The binding site on this target, a Peptidase M15A C-terminal domain-containing protein, poses a problem of mixed chemistry. Its mostly helical surface sets greasy side chains, which favor burial, beside charged ones, which need water or a polar partner. The binder, a nanobody, has to accommodate both. All structures and outcomes here are computational predictions, judged at the interface rather than measured.

Target sequence: MKTKDSSVETKFHPLLTSLLFSFDAMYRKWGGEITITSGSEHTTRHGKTSLHYATPACAVDTRIWDVIVSKGSLAGTIIHAQEQYEALLVMRDLFCKREGIPSSWIDVILEKDHIHTEYQPKREGS

Starting nanobody: EVQLVESGGGLVQTGDSLRLSCAASGSTPFINFVAWFRQAPGKQRELVARVAPNGDNEYADFAKVRFTISRDTAKQTVYLQMSSLRPEDTAVYYCAVFKDFLFYWGQGTQVTVSS

Co-folded model of the target and the binder:
């Protein structure tokens, strides 16, 4: 996995980092890699209570540009943002099943120019 | 390596019901994730219903009341029961499975709903 440029900081909660590695395994199977477009860096682009500003950060934005599959029997297939998003929902569910946590603790949201992923445990204060 | 064949589409009237079938072959099916999508002419393919890896059924808002996804693991078959069909439901319906980080798609079955 990589960042879009040096302005992106990656001080994430360990569970979010593990999730990103799971997502990246999918992109690497396609012949690419996940690209982080916003992480833990402090900007004015996010609201004051944003999970990007948690310590460590509990939100990440990733690139949604088309992916051209470079390997296997589906080489040459273009995977657009909508299918990337749908695949990431499956990957989130598989990750949550493996980790023994509810899928509701991880939101994956397709936005205009990125996918926003956040980790937020519900009901348990710890 | 996964092969999916949809069937059960056709021409029906507004208010009718249809049951679509998706037969899986060529590998172990099952497939903690399987879904129905649809694509109307000139539109992007959209999710209709899915069985998530945890076994829960999930539906698009337009499908929540009128459509039911189910499966028969002994037959390696997934179903979409559609009721109260409307002209807006006219589309090619595809089943898909997610395996090895990829969606595998069937060829689709046409559903046409006349007024």
């Amino acid at each position: 996995m990589k960042t879009k440029d040096s302005s992106v900081e990656t001080k994430f909660h360990p569970l979010l980092t593990s999730l990103l590695f799971s997502f990246d395994a999918m992109y690497r199977k396609w012949g690419g890699e996940i690209t982080i477009t916003s992480g833990s860096e402090h900007t004015t682009r996010h609201g004051k209570t944003s999970l990007h500003y948690a310590t460590p950060a509990c939100a990440v934005d990733t690139r949604i540009w088309d992916v051209i599959v470079s390997k296997g029997s589906l080489a040459g297939t273009i995977i657009h943002a909508q299918e990337q998003y749908e695949a990431l929902l499956v990957m989130r569910d598989l990750f949550c099943k493996r980790e023994g946590i509810p899928s509701s603790w991880i939101d994956v949201i397709l936005e205009k120019d990125h996918i926003h992923t956040e980790y937020q445990p519900k009901r348990e204060g710890s | 390596e996964v092969q999916l064949v949809e069937s059960g589409g056709g021409l029906v009237q507004t208010g009718d019901s249809l049951r679509l079938s998706c037969a899986a072959s060529g590998s172990t099916p099952f497939i903690n994730f399987v879904a129905w999508f649809r694509q109307a002419p000139g539109k992007q393919r959209e999710l209709v219903a899915r069985v998530a890896p945890n076994g829960d059924n999930e539906y698009a808002d337009f499908a929540k009341v009128r459509f039911t996804i189910s499966r028969d693991t002994a037959k390696q078959t997934v179903y979409l029961q559609m009721s109260s069909l409307r002209p807006e439901d006219t589309a090619v319906y595809y089943c898909a499975v997610f395996k090895d980080f990829l969606f595998y798609w069937g060829q689709g079955t046409q559903v046409t709903v006349s007024s």

Numbering runs sequentially along each chain, with no antibody scheme. Target residues are labelled as such; all others belong to the binder.

## Variant 1: A52V+F103L

In the starting design, A52 in CDR2 grazes target D93, while F103 in CDR3 rests against target E83, E86 and A87. Predicted affinity falls sharply. No reliable pose emerges, so contacts cannot explain why, though leucine may cover this helix less well than a flat ring.

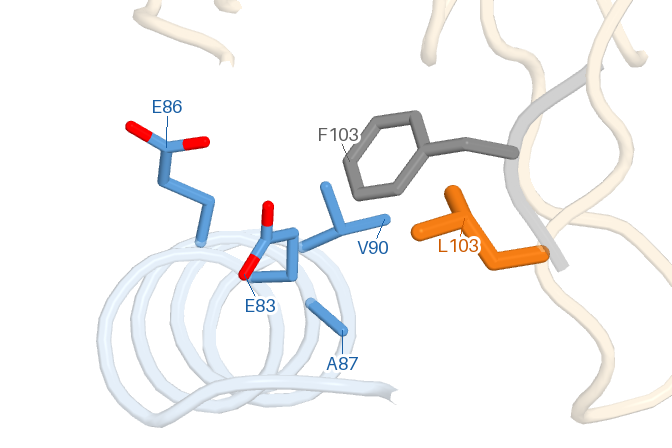
F103L near target E83, E86, A87 and V90, with the old side chain gray, the new one orange and target residues blue. Only one of the repeated predictions is pictured each time, with dashes for its possible hydrogen bonds; the discussion ignores those that don't recur across predictions.

## Variant 2: F33Y+F101Y

F33 in CDR1 touches target V90. F101 in CDR3 lies against target A25, M26, K29 and M91, with a backbone hydrogen bond to target W30. Predicted affinity rises, and both changes are carried forward. The tyrosines keep the same contacts, leaving the gain unexplained; their hydroxyls may suit the partly polar surroundings.

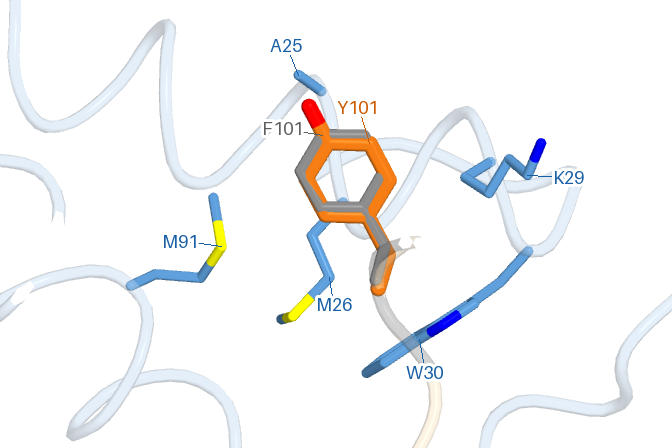
F101Y beside target A25, M26, K29, W30 and M91.

## Variant 3: F98A+Y101G

F98 in CDR3 covers target A87, V90 and M91, adjoining the patch under Y101. The result is a steep fall in predicted affinity. The binder cannot be placed with confidence, probably because removing both rings strips away much of its hydrophobic contact.

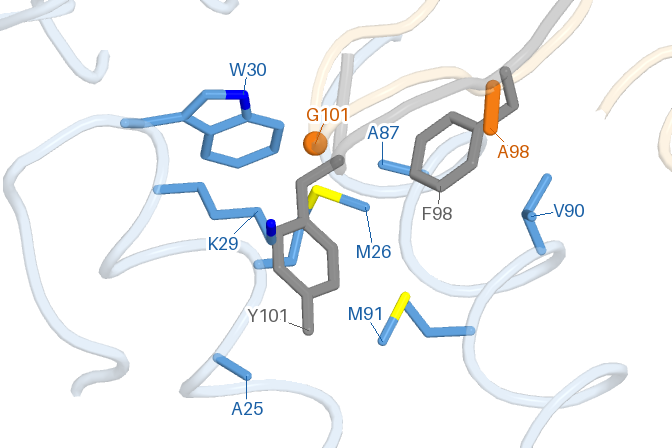
F98A+Y101G with target M26, W30, A87, V90 and M91.

## Variant 4: Y33W+P53D

Y33 meets target V90, while P53 in CDR2 touches target D93 and L94 and hydrogen-bonds through its backbone to target K97. Predicted affinity falls heavily. The pose is uncertain, but tryptophan could be too bulky, or aspartate could repel target D93.

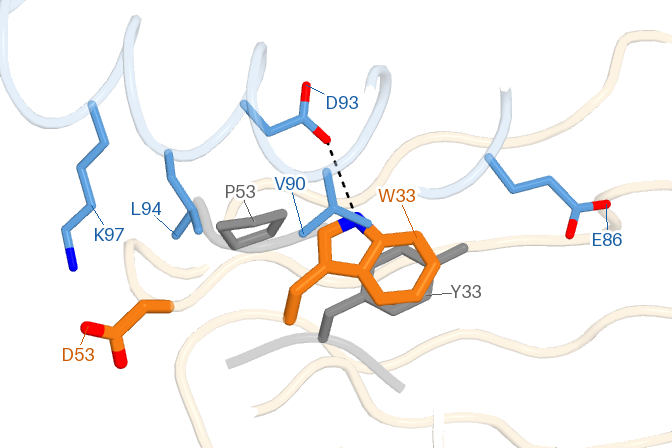
Y33W+P53D near target E86, V90, D93, L94 and K97.

## Variant 5: F98L+D100N

F98 spans target A87, V90 and M91, whereas D100 in CDR3 only brushes target K29. Predicted affinity falls a long way. L98 retains just target V90, N100 has no stable partner, and L102 loses target W30. A smaller side chain at 98 plausibly leaves the hydrophobic patch underfilled, though the lost charge may also matter.

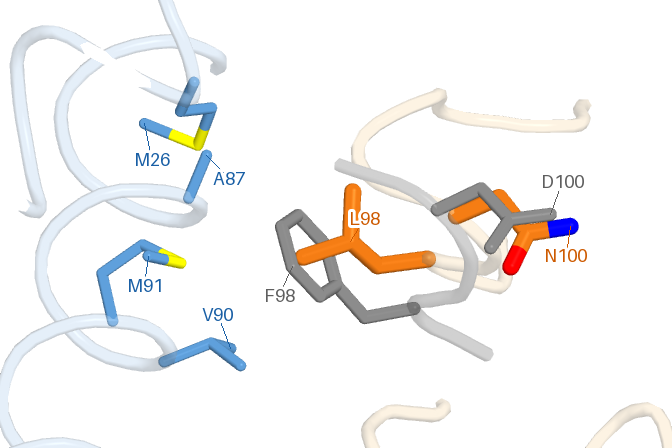
F98L+D100N with target M26, A87, V90 and M91.

## Variant 6: A52L+L102W

A52 scarcely reaches target D93, and L102 in CDR3 sits against target W30 and L74. Here predicted affinity rises, giving a new best design so far. L52 reaches target L89, and W102 adds target V69, so both probably bury more hydrophobic surface. Y33 also gains a hydrogen bond to target E86. R50 in CDR2 moves its salt bridge from target D93 to E86, escaping the like charge of target R92.

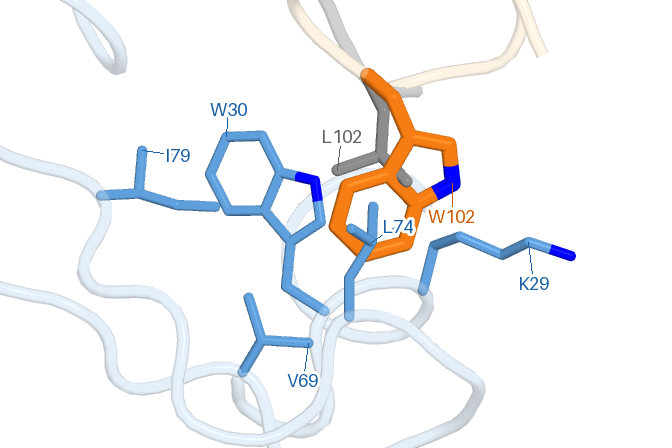
L102W among target K29, W30, V69, L74 and I79.

## Variant 7: Y101L+F103N

Y101 contacts target M26, K29 and M91, and F103 lies along target E83, E86 and A87. Predicted affinity falls steeply. With no dependable pose, one can only infer that these smaller side chains cannot replace the rings' broad faces.

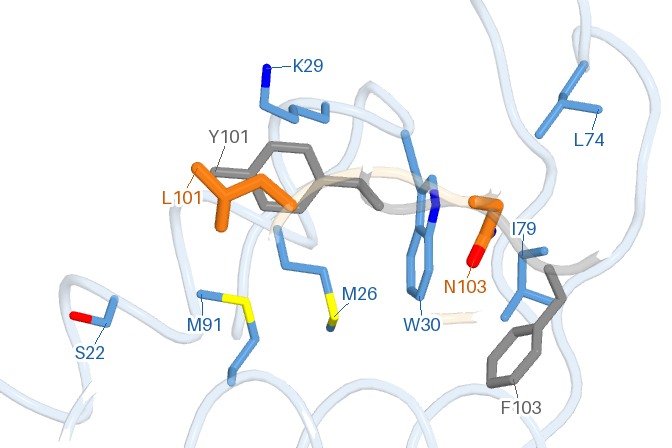
Y101L+F103N with target residues including M26, K29, W30 and M91.

## Variant 8: L52D+P53N

L52 leans on target L89, and P53 on target V90, D93 and L94. A large fall in predicted affinity follows. The binder shifts: D52 barely reaches target K97, N53 finds no lasting contact, and Y33 trades target E86 for D93. Polar replacements seem poorly suited to holding CDR2 against these nonpolar groups.

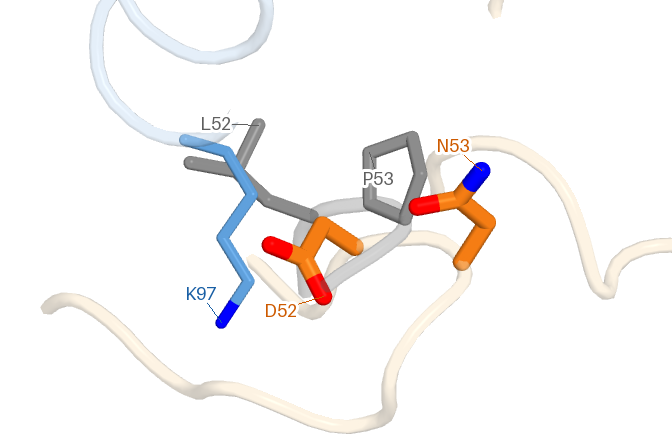
L52D+P53N near target K97, with the old binder superimposed on the new pose.

## Variant 9: P53I+Y101N

P53 touches target V90, D93 and L94, while Y101 covers target M26, K29 and M91. Predicted affinity falls far below the best design so far. I53 loses target V90, and neighboring N54 loses its hydrogen bonds to target D93. N101 keeps tyrosine's partners, but a small amide probably buries them less effectively.

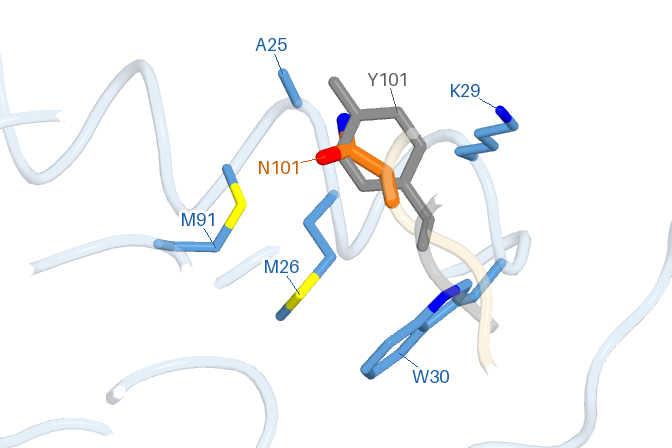
Y101N beside target A25, M26, K29, W30 and M91.

## Variant 10: Y33P+Y101S

Y33 hydrogen-bonds to target E86 and touches target V90; Y101 occupies the patch around target M26. Predicted affinity falls greatly. No convincing pose forms, perhaps because both rings are gone and proline cannot supply the hydrogen bond.

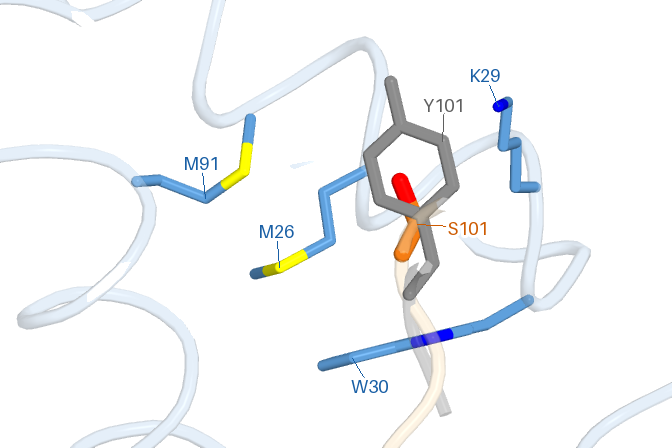
Y101S near target M26, K29, W30 and M91.

## Variant 11: R50T+Y101H

R50 forms a salt bridge with target E86 and rests on target L89, while Y101 meets target M26, K29 and M91. Predicted affinity falls. The pose moves, T50 only skims target D93, and H101 loses target M91. Y33 and L52 also leave target E86 and L89, suggesting that arginine helps hold this arrangement.

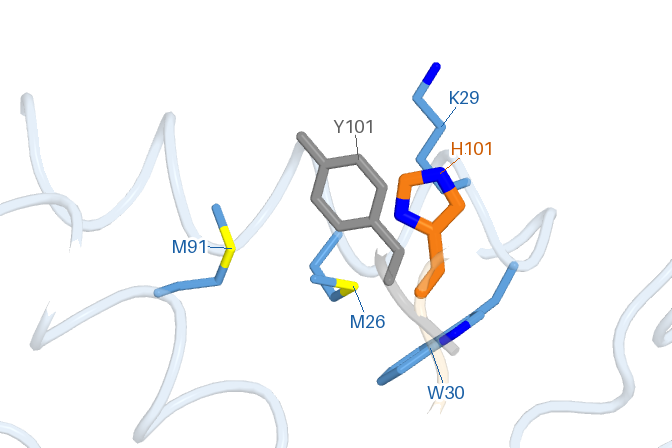
Y101H with target M26, K29, W30 and M91.

## Variant 12: R50Y+F103L

R50 pairs with target E86, which F103 also touches, along with target E83 and A87. This time predicted affinity falls sharply. The binder again shifts, with Y50 hydrogen-bonding to target D93 and L103 lying on target E86 and V90. These contacts apparently cannot make up for the missing salt bridge and ring.

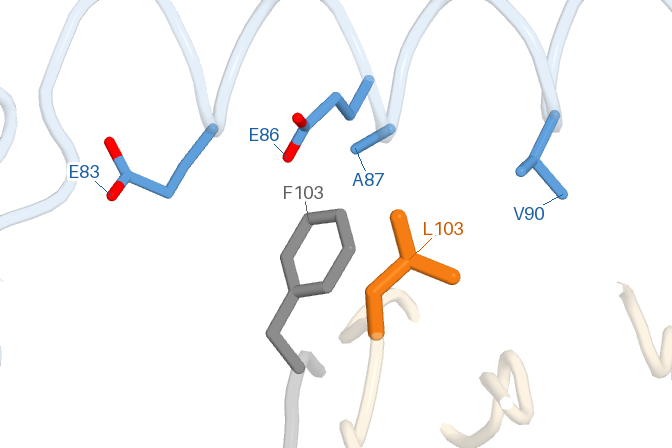
F103L beside target E83, E86, A87 and V90.

## Variant 13: L52E+F98Y

L52 contacts target L89, and F98 contacts target A87 and V90. The fall in predicted affinity is large. The pose is unresolved, but both changes bring polar groups to greasy surfaces, where shedding water would be costly.

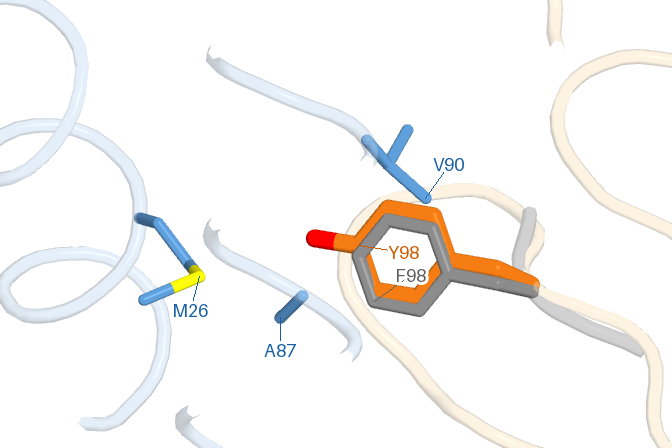
F98Y near target M26, A87 and V90.

## Variant 14: N54Y+F103R

N54 in CDR2 hydrogen-bonds to target D93, and F103 lies beside the acidic target E83 and E86. Predicted affinity falls substantially, and no trustworthy pose appears. Despite its complementary charge, arginine may pack less well than phenylalanine; tyrosine might also crowd position 54.

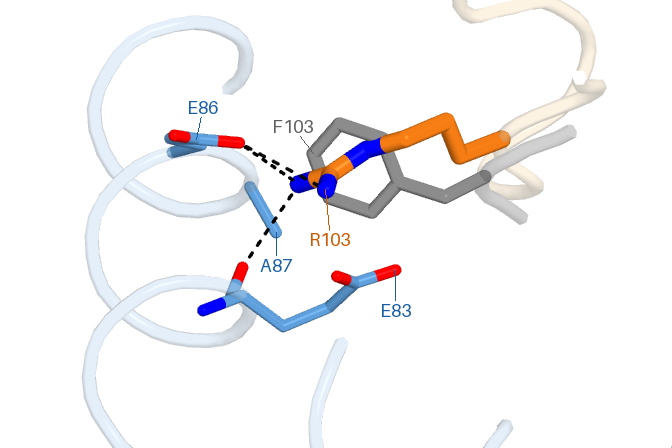
F103R with target E83, E86 and A87.

## Variant 15: N54V+E58Y

N54 both touches and hydrogen-bonds to target D93, while E58 in CDR2 has no regular target partner. Predicted affinity rises, and both changes are kept. Neither new residue makes steady contact, so the contacts offer no direct explanation. The effect may be indirect: framework L47 gains target Q82 and E86, while F37 loses target E86 and P53 loses target V90 and D93.

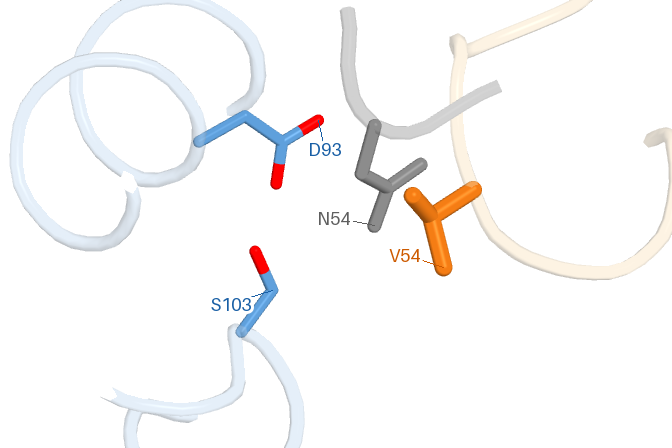
N54V near target D93 and S103.

## Variant 16: L52Y+Y101P

L52 sits on target L89, and Y101 on target M26, K29 and M91. Predicted affinity falls by a wide margin. Y52 contacts target V90 and D93 instead. P101 keeps the backbone bond to target W30 but loses both methionines. D100 gains a salt bridge to target K29, apparently too little to offset the lost packing.

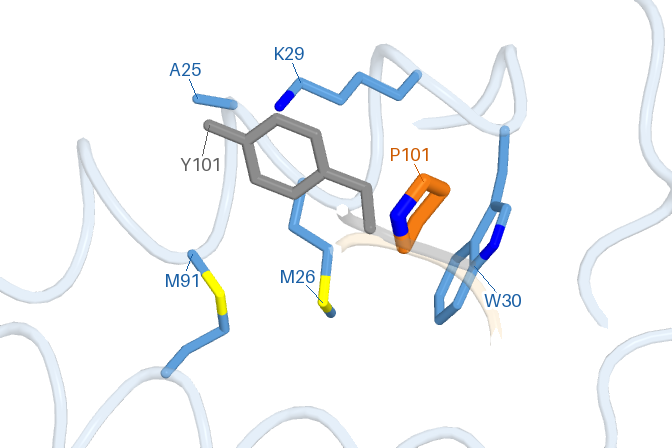
Y101P beside target A25, M26, K29, W30 and M91.

## Variant 17: L52I+F98M

L52 rests against target L89, and F98 against target A87 and V90. Predicted affinity falls steeply. I52 only grazes target D93, and R50 also loses target L89. M98 keeps phenylalanine's partners and adds target M26. Both replacements are hydrophobic, so shape probably matters: isoleucine branches closer to the backbone, and methionine lacks a rigid ring.

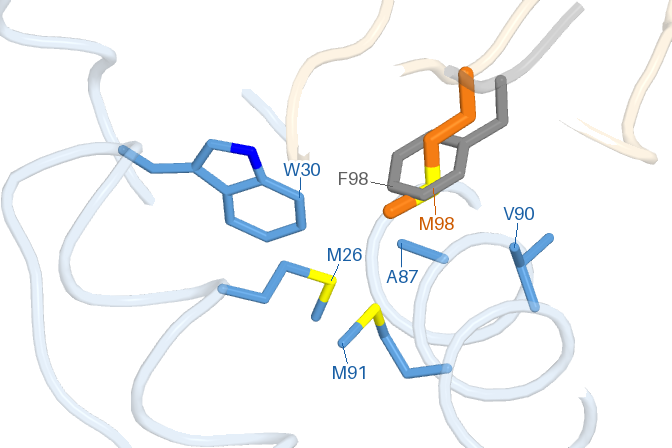
F98M among target M26, W30, A87, V90 and M91.

## The final design

The best design overall is variant 15, carrying F33Y+A52L+N54V+E58Y+F101Y+L102W. Its predicted affinity is far above that of the start, and its interface is modelled with confidence.

Final nanobody: EVQLVESGGGLVQTGDSLRLSCAASGSTPFINYVAWFRQAPGKQRELVARVLPVGDNYYADFAKVRFTISRDTAKQTVYLQMSSLRPEDTAVYYCAVFKDYWFYWGQGTQVTVSS

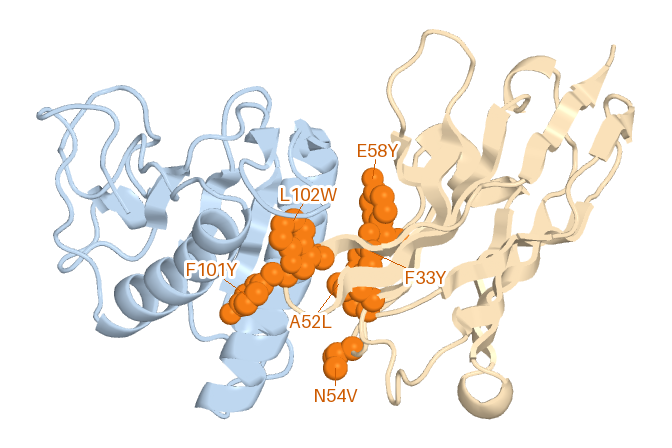
The final complex, with the target pale blue, the binder pale orange and side chains that differ from the start as orange spheres.

## What this target wants

The predictions favor an aromatic CDR3. That means phenylalanine at 98 over target A87 and V90, and at 103 along target E83, E86 and A87. Position 101 suits tyrosine or phenylalanine against target M26, K29 and M91, with a backbone bond to target W30. Tryptophan at 102 covers target K29, W30, V69 and L74.

Around this core, the favored arrangement gives target E86 a hydrogen bond from Y33 and a salt bridge from R50, with leucine at 52 on target L89. The framework contributes too: R45 pairs with target E83, which W105 also touches, L47 meets target Q82 and E86, and Q44 meets target H80. V54 and Y58 are favored together, for reasons that remain unclear.

The predictions argue against shrinking the CDR3 rings, adding polar groups at 98, placing acids at 52, or replacing R50 or P53. Even similar hydrophobic side chains fare poorly at 52, 98 and 103. Because every variant combines two changes, these preferences are inferred from patterns, and no single change has been isolated.